# Side-chain swaps in a minibinder against a colicin D immunity protein domain

The target is a bacterial colicin D immunity protein domain-containing protein.

Target sequence: MNPKEKILYLLREYEAGNYETEDFCNEYTQIFNIELDYDSLSEAEYESLEELSNFTARFSPFEEDLKIINVYYDEKQVREKTRELIKKLNISFKK

Starting binder sequence: MESYKKARKILRDEVLSGKIDISEEELAEMYSEEEGIPFEDAEKLLKRPFPFPILHIKLFVLLSQ

Co-folded model of the target and the binder:
Amino acid sequence: MNPKEKILYLLREYEAGNYETEDFCNEYTQIFNIELDYDSLSEAEYESLEELSNFTARFSPFEEDLKIINVYYDEKQVREKTRELIKKLNISFKK
Amino acid sequence: MESYKKARKILRDEVLSGKIDISEEELAEMYSEEEGIPFEDAEKLLKRPFPFPILHIKLFVLLSQ
Repeated sequence: MNPKEKILYLLREYEAGNYETEDFCNEYTQIFNIELDYDSLSEAEYESLEELSNFTARFSPFEEDLKIINVYYDEKQVREKTRELIKKLNISFKK
Repeated sequence: MESYKKARKILRDEVLSGKIDISEEELAEMYSEEEGIPFEDAEKLLKRPFPFPILHIKLFVLLSQ
């Protein structure tokens, strides 16, 4: 799969509950920062995916990290931002 | 006239190639200033256990300049 197809797969599986949040965040962040060809994205696609990358890159499953003000995000915040992205980009998951 | 996504692509290539080199201390200072958080908290972000938060934060601060 190309990097954009990998992102769509991750979004689908995460929304379906088939991915742990830690694993989703690690894979999403790596693909967005390293693999993704930004020229393959519209401006709207880039802005939304980049916004989500700020959340996935700062995810922590640890309570001690989340006590640090404005540094880390929890699972609820990552899921909410992911749903916002799916709605904003009008993504339809078809098999 | 470059879009933000084109700028990020160029900066990514320059960071990955070593053409841009930011120390961890410089990065924490830039991030703290940009986000309006204490320096100590920015340092903790840079020590995340997950891969590639350093590259993400470098691109974030560079694009915010």

All structures and binding outcomes here are computed predictions, and none has been measured in an experiment.

## Mutant 1: Y4A

Binder Tyr4, in helix 1, only grazes target Tyr46. Trimming it to alanine is predicted to boost binding, so this mutant becomes the incumbent, the best design so far and the base for the next swap.

Ala4 is just as marginal a contact, but binder Lys5 now rests against target Glu43, and binder Arg48 forms a salt bridge with target Asp65. Any benefit therefore seems to be indirect.

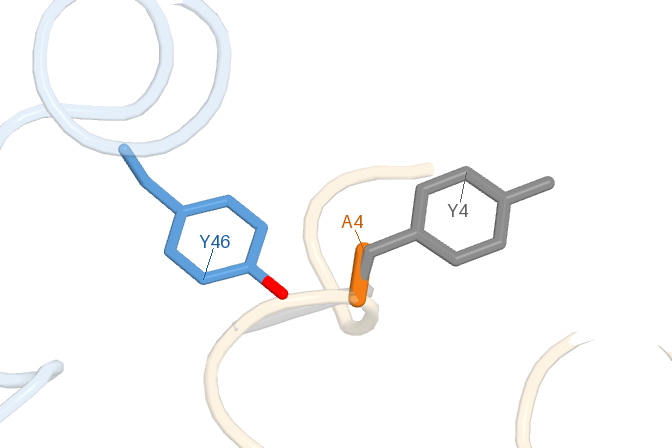
Y4A beside target Tyr46, with the old side chain in gray, the new one in orange and the target residue in blue. Dashes in these pictures mark polar contacts in a single prediction; the discussion ignores those that don't recur across predictions.

## Mutant 2: L16M and R48H

Binder Leu16, in helix 1, has no lasting contact with the target. Binder Arg48, in a loop, hydrogen-bonds to target Ser60, lies against Tyr72 and pairs with Asp65. Together the swaps leave predicted binding about unchanged, and neither is kept.

Met16 brushes target Ile34, while His48 meets target Phe62 and Tyr72 and hydrogen-bonds to Asp65. These ring contacts may make up for the lost salt bridge.

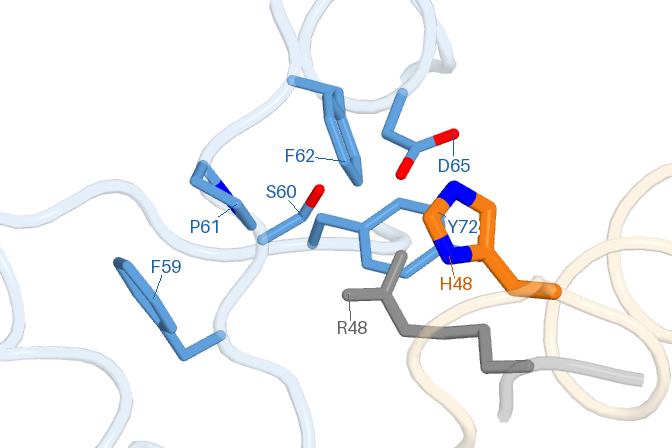
R48H among target Phe59, Ser60, Pro61, Phe62, Asp65 and Tyr72.

## Mutant 3: H56N and F60K

Both swaps fall in binder helix 4. His56 touches target Asn33 and Ala57 and hydrogen-bonds to Ser53 and Asn54, whereas Phe60 scarcely reaches target Asn54. The pair is predicted to boost binding and joins Y4A in the incumbent.

Asn56 hydrogen-bonds to target Asn33 and Ser53, and Lys60 stays peripheral. Binder Ile37, Leu45 and Pro51 gain contacts with target Asn70, Arg58 and Asn26, respectively. A compact amide may suit this polar patch better than a ring, although the effects of the two swaps cannot be separated.

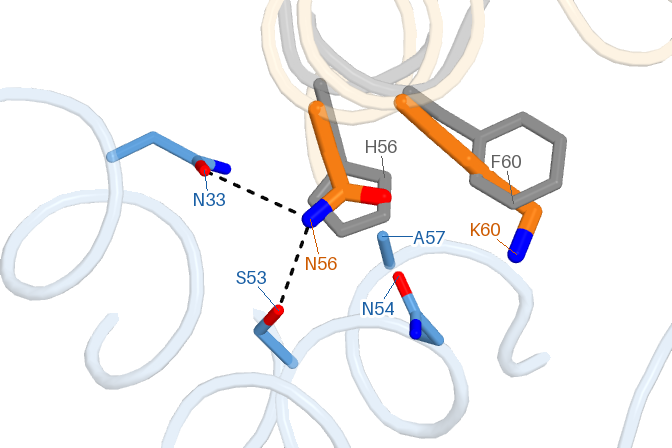
H56N and F60K with target Asn33, Ser53, Asn54 and Ala57.

## Mutant 4: F50Q

Binder Phe50, in the loop before helix 4, lies against target Asn26. Glutamine here is predicted to diminish binding sharply, so the incumbent stands.

Gln50 hardly reaches Asn26. Binder Pro51 and Pro53 both lose target Ala57, and binder Ile37 loses target Val71. The phenyl ring probably helps hold the loop in a shape that presents its neighbors to the target.

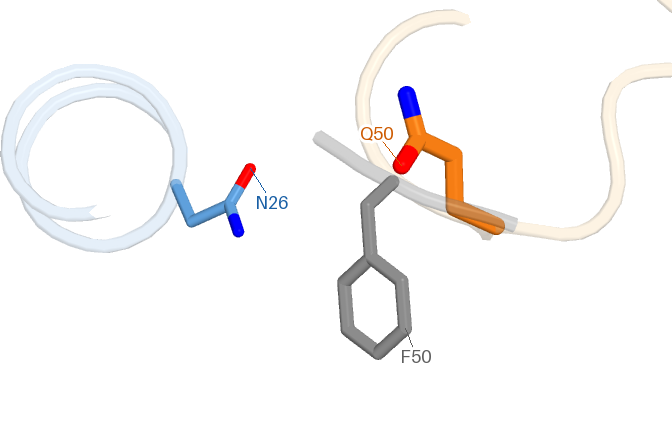
F50Q next to target Asn26.

## Mutant 5: K44Q and L45I

In binder helix 3, Lys44 skims target Ile68 and Tyr72, while Leu45 nestles against target Arg58, Val71 and Tyr72. Predicted binding is greatly diminished by the double swap, which is dropped.

Gln44 gains a hydrogen bond to target Asp65, but Ile45 loses target Arg58. Like charges also draw together: binder Glu2 nears target Glu43, and binder Lys60 nears target Arg58. Isoleucine, branched close to the backbone, may fit this helix poorly, though either swap could be responsible.

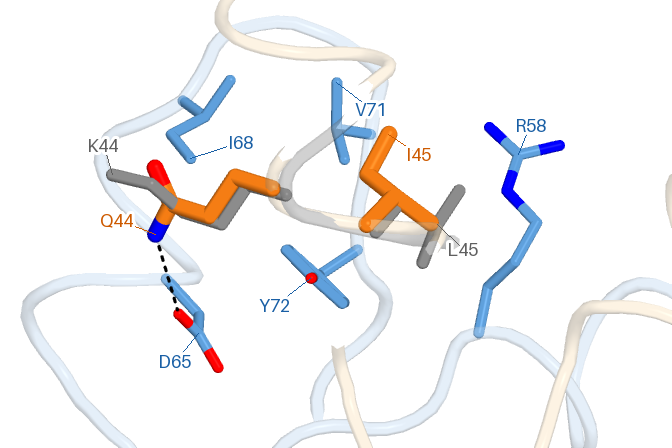
K44Q and L45I with target Arg58, Asp65, Ile68, Val71 and Tyr72.

## Mutant 6: P53A

Binder Pro53 begins helix 4 and sits against target Ala57. With alanine in its place, binding is predicted to hold about level, and the incumbent keeps proline.

Ala53 preserves that contact. Binder Phe52 gains target Thr29 and Gln30, and binder Leu16 takes over from Arg12 against target Ile34, while binder Pro51 loses target Asn26 and Ala57. The gains and losses plausibly cancel.

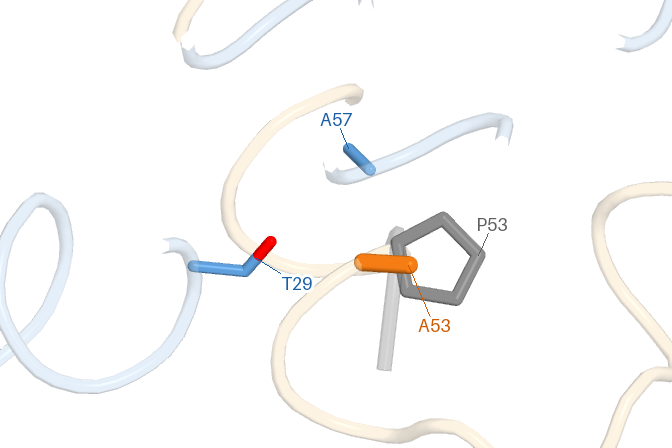
P53A near target Thr29 and Ala57.

## Mutant 7: P51G

Pro51, in the binder loop, contacts target Asn26 and Ala57. A swap to glycine is predicted to diminish binding and is not carried forward.

Gly51 makes a backbone hydrogen bond to Asn26, and binder Phe50 shifts from that residue to target Ser60 and Pro61. Proline restricts the backbone while glycine frees it, so the loop likely becomes more costly to order against the target.

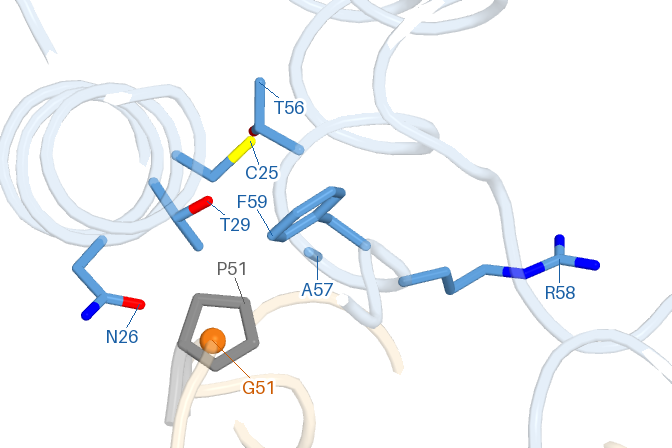
P51G with target Cys25, Asn26, Thr29, Thr56, Ala57, Arg58 and Phe59.

## Mutant 8: L55V

Binder Leu55, in helix 4, leans on target Asn33 and Ile34. Shortening it to valine is predicted to diminish binding severely, and leucine stays.

Val55 touches the same residues, but binder Arg12 loses its hydrogen bonds to their backbone. Leucine may set the spacing that lets helix 1 make those bonds. A chemically conservative swap can thus keep its own partners while disturbing those of another residue.

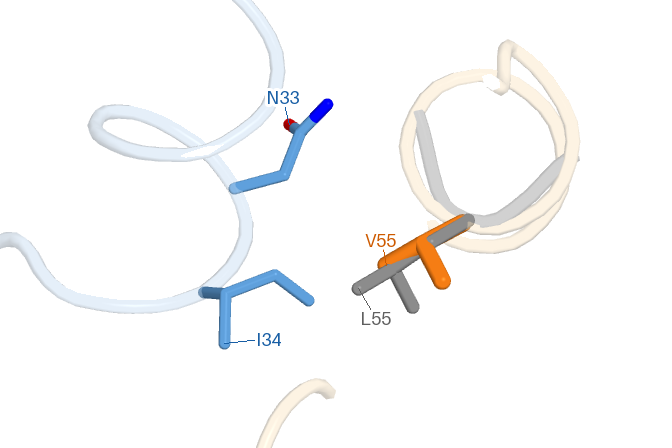
L55V against target Asn33 and Ile34.

## Mutant 9: A4R

Binder Ala4 makes only glancing contact with target Tyr46. Arginine is predicted to make little difference to binding, so alanine remains.

Arg4 likewise just brushes Tyr46. Since a long side chain does about as well as a short one, small size alone is unlikely to explain alanine's earlier advantage over tyrosine.

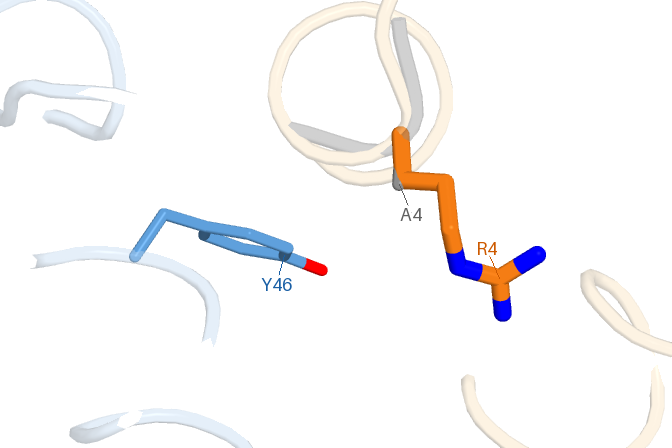
A4R beside target Tyr46.

## Mutant 10: F50I

Isoleucine replaces binder Phe50, the loop residue resting on target Asn26. The prediction is for greatly diminished binding, and the incumbent is retained.

Ile50 only skims target Glu22 and Asn26. Isoleucine is nonpolar yet suffers much as glutamine does, which suggests that the position needs the reach or flat shape of the ring as well as hydrophobicity.

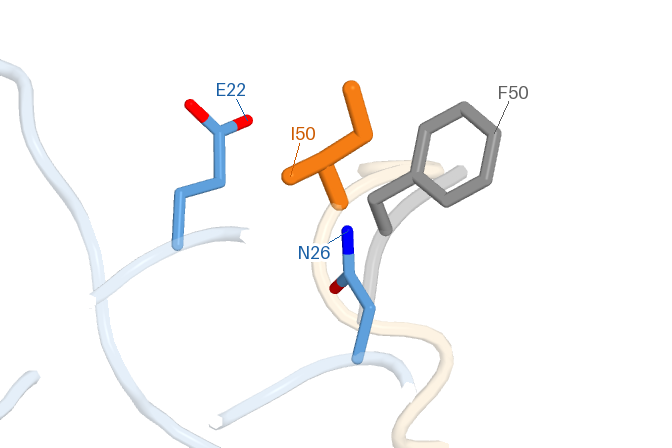
F50I near target Glu22 and Asn26.

## Mutant 11: K5H and N56S

Binder Lys5, in helix 1, lies along target Tyr38, Glu43 and Tyr46 and hydrogen-bonds to the backbone of Leu41. Binder Asn56 bridges target Asn33 and Ser53. Swapping both is predicted to diminish binding steeply, so neither change survives.

His5 keeps the tyrosines but loses Glu43 and the backbone bond. Ser56 bonds only to Asn33, and binder Leu55 loses target Ile34. Both replacements may be too short, though their shares of the loss are unknown.

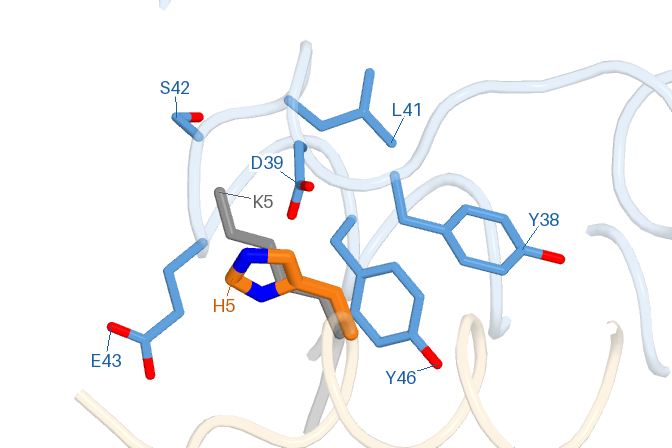
K5H with target Tyr38, Asp39, Leu41, Ser42, Glu43 and Tyr46.

## Mutant 12: K44E

This swap reverses the charge of binder Lys44, at the fringe of target Ile68 and Tyr72. It is predicted to boost binding, and Glu44 enters the incumbent.

The glutamate merely grazes Tyr72, while binder Pro51 gains a contact with target Cys25. Local contacts do not explain the gain. One possibility is that negative charge sits better near binder Arg48, about a helical turn away.

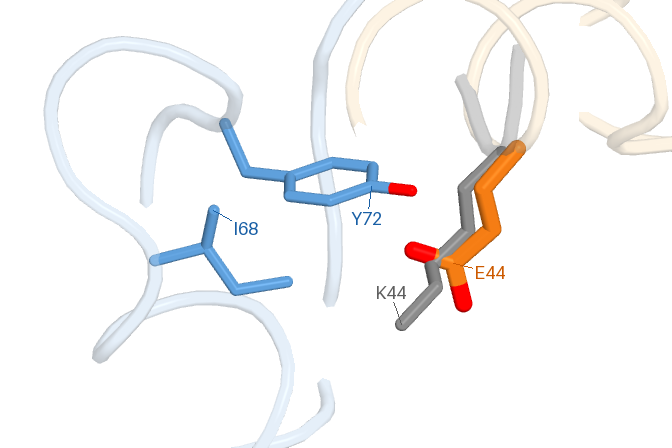
K44E beside target Ile68 and Tyr72.

## Mutant 13: F50Q and P53I

Binder Phe50 and Pro53 rest on target Asn26 and Ala57, respectively. In combination, their swaps are predicted to diminish binding strongly, leaving the incumbent in place.

Gln50 hydrogen-bonds to the backbone of target Phe59, and Ile53 still meets Ala57. However, binder Arg12, Asp41 and Leu45 lose their packing with target Ile34, Val71 and Arg58, respectively. F50Q was very costly alone in an earlier background, so the missing ring is the likelier cause.

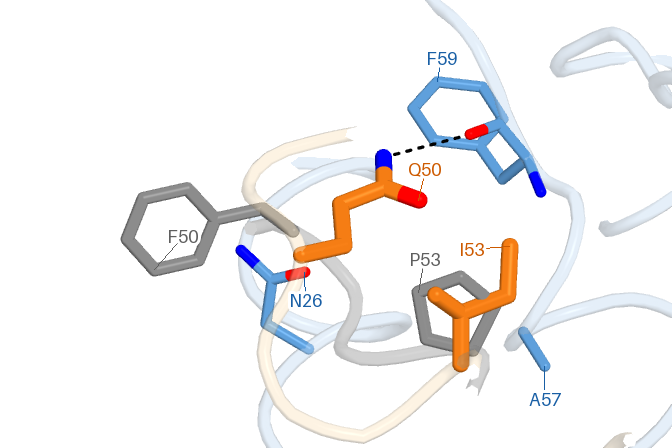
F50Q and P53I with target Asn26, Ala57 and Phe59.

## Mutant 14: S3N and Y31M

Binder Ser3, just before helix 1, hydrogen-bonds to target Glu43, and binder Tyr31, in helix 2, does the same with target Arg58. A boost in binding is predicted, making this mutant the incumbent.

Asn3 and Met31 give up those bonds and hardly contact their former partners. Binder Lys5, Asp41 and Arg48 also shed some packing. The contacts do not account for the improvement, and neither swap can be credited alone, but the lost hydrogen bonds appear dispensable.

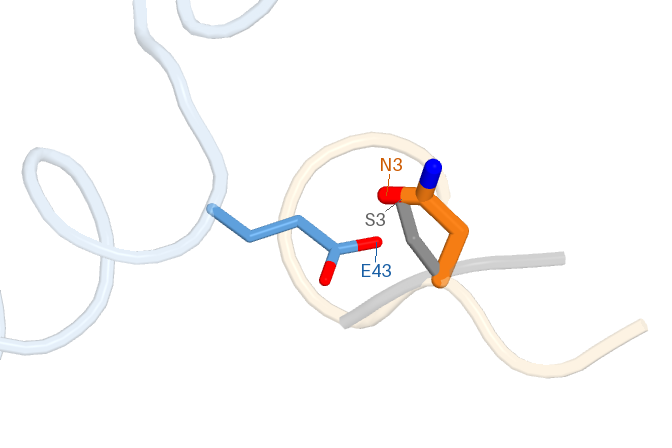
S3N near target Glu43.

## Mutant 15: R8K

Binder Arg8, in helix 1, fits against target Phe32, Tyr38 and Tyr46, hydrogen-bonds to Asn33 and Tyr38, and forms a salt bridge with Glu50. Lysine is predicted to diminish binding drastically and is rejected.

Lys8 retains the salt bridge and tyrosine packing but loses Phe32 and the hydrogen bonds. Binder Arg12 and Asn56 also lose bonds to target Ile34 and Asn33, respectively. Positive charge seems insufficient without arginine's flat guanidinium group, which can donate hydrogen bonds in several directions.

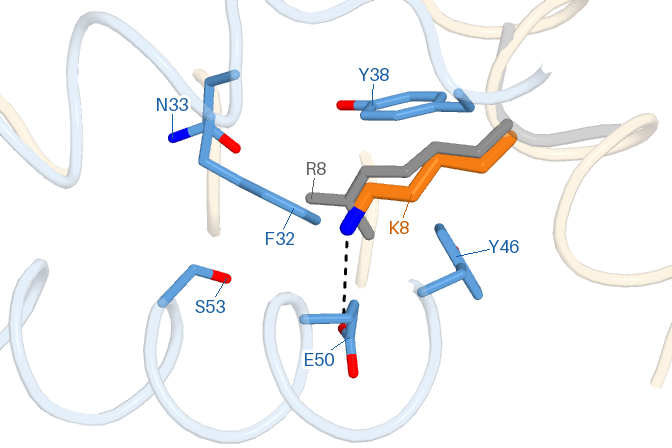
R8K among target Phe32, Asn33, Tyr38, Tyr46, Glu50 and Ser53.

## Mutant 16: K5W

Binder Lys5 runs past target Tyr38 and Tyr46 to bond with the backbone of Leu41. Installing tryptophan greatly diminishes predicted binding, so lysine is kept.

Trp5 contacts the tyrosines and adds target Asp39, but the backbone bond disappears, as it does with histidine. The site appears to favor a slender, flexible chain with a charged donor at its tip.

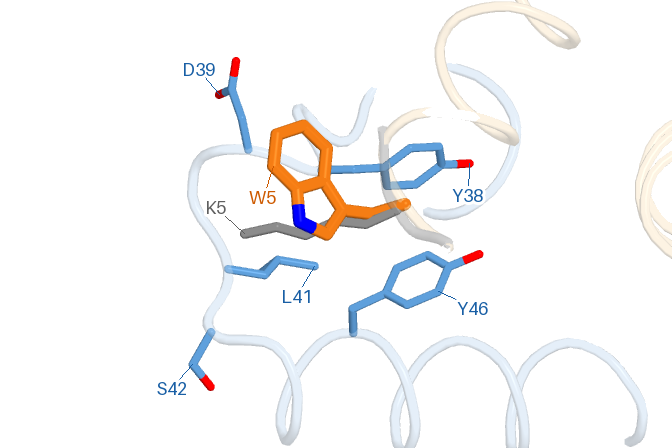
K5W with target Tyr38, Asp39, Leu41, Ser42 and Tyr46.

## Mutant 17: R8M and F50L

Binder Arg8 links the target's aromatic cluster with target Asn33 and Glu50, while binder Phe50 covers target Asn26. These swaps are predicted to diminish binding heavily, and both are discarded.

Met8 keeps only its packing with target Tyr38 and Tyr46, and Leu50 finds no stable partner. Binder Arg12 loses hydrogen bonds to target Ile34 and Tyr38. Both positions are sensitive to single swaps, so each probably contributes.

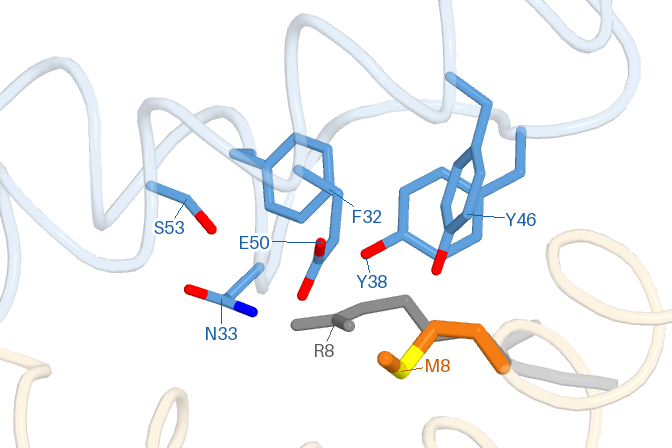
R8M among target Phe32, Asn33, Tyr38, Tyr46, Glu50 and Ser53.

## Mutant 18: N56E

Binder Asn56 hydrogen-bonds to target Asn33 and Ser53 and touches Ala57. With glutamate, binding is predicted to diminish by a wide margin, and the incumbent holds.

Glu56 stays against Ala57 and forms a salt bridge with target Arg58, but abandons the hydrogen bonds. Binder Leu45 also loses its contact with Arg58. The new charge pair apparently cannot replace an amide that both donates and accepts hydrogen bonds.

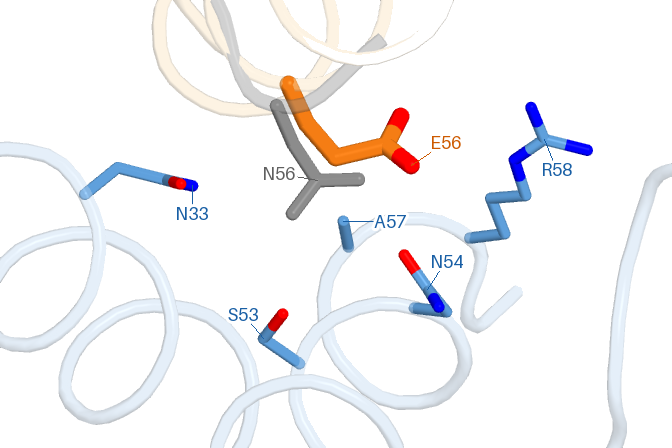
N56E with target Asn33, Ser53, Asn54, Ala57 and Arg58.

## The final design: S3N, Y4A, Y31M, K44E, H56N and F60K

Mutant 14 is the best design overall, and its accumulated swaps are predicted to boost binding greatly over the starting binder.

Final binder sequence: MENAKKARKILRDEVLSGKIDISEEELAEMMSEEEGIPFEDAEELLKRPFPFPILNIKLKVLLSQ

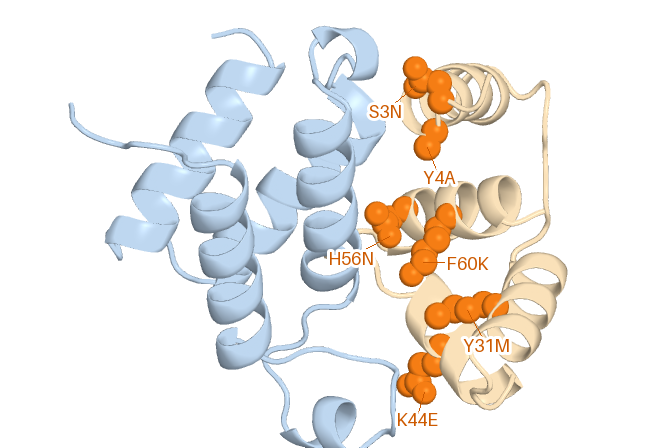
The final complex, with the target in pale blue, the binder in pale orange and the side chains that differ from the start as orange spheres.

## What this target wants from a binder

The predictions favor a basic face on binder helix 1, set against the target's acidic and aromatic residues. Position 8 calls for arginine, which combines packing, hydrogen bonding and a salt bridge to target Glu50. Position 5 suits lysine, which reaches the backbone of target Leu41. Binder Lys9 pairs with target Asp37 and Asp39, and binder Arg12 bonds to the target backbone at Asn33, Ile34 and Leu36, although neither binder residue is varied here.

In the binder loop, the favored residues are an aromatic Phe50 and a rigid Pro51. In helix 4 they are Leu55, against target Asn33 and Ile34, and a neutral Asn56 between target Asn33 and Ser53. Binder Leu45 seems worth preserving against target Arg58, Val71 and Tyr72, though the evidence comes from a double swap.

The predictions argue against rings at binder position 5, lysine at 8, nonaromatic replacements at 50, glycine at 51, valine at 55 and glutamate at 56. They leave more freedom at positions 3, 4, 31, 44 and 60, where the retained swaps make little direct contact.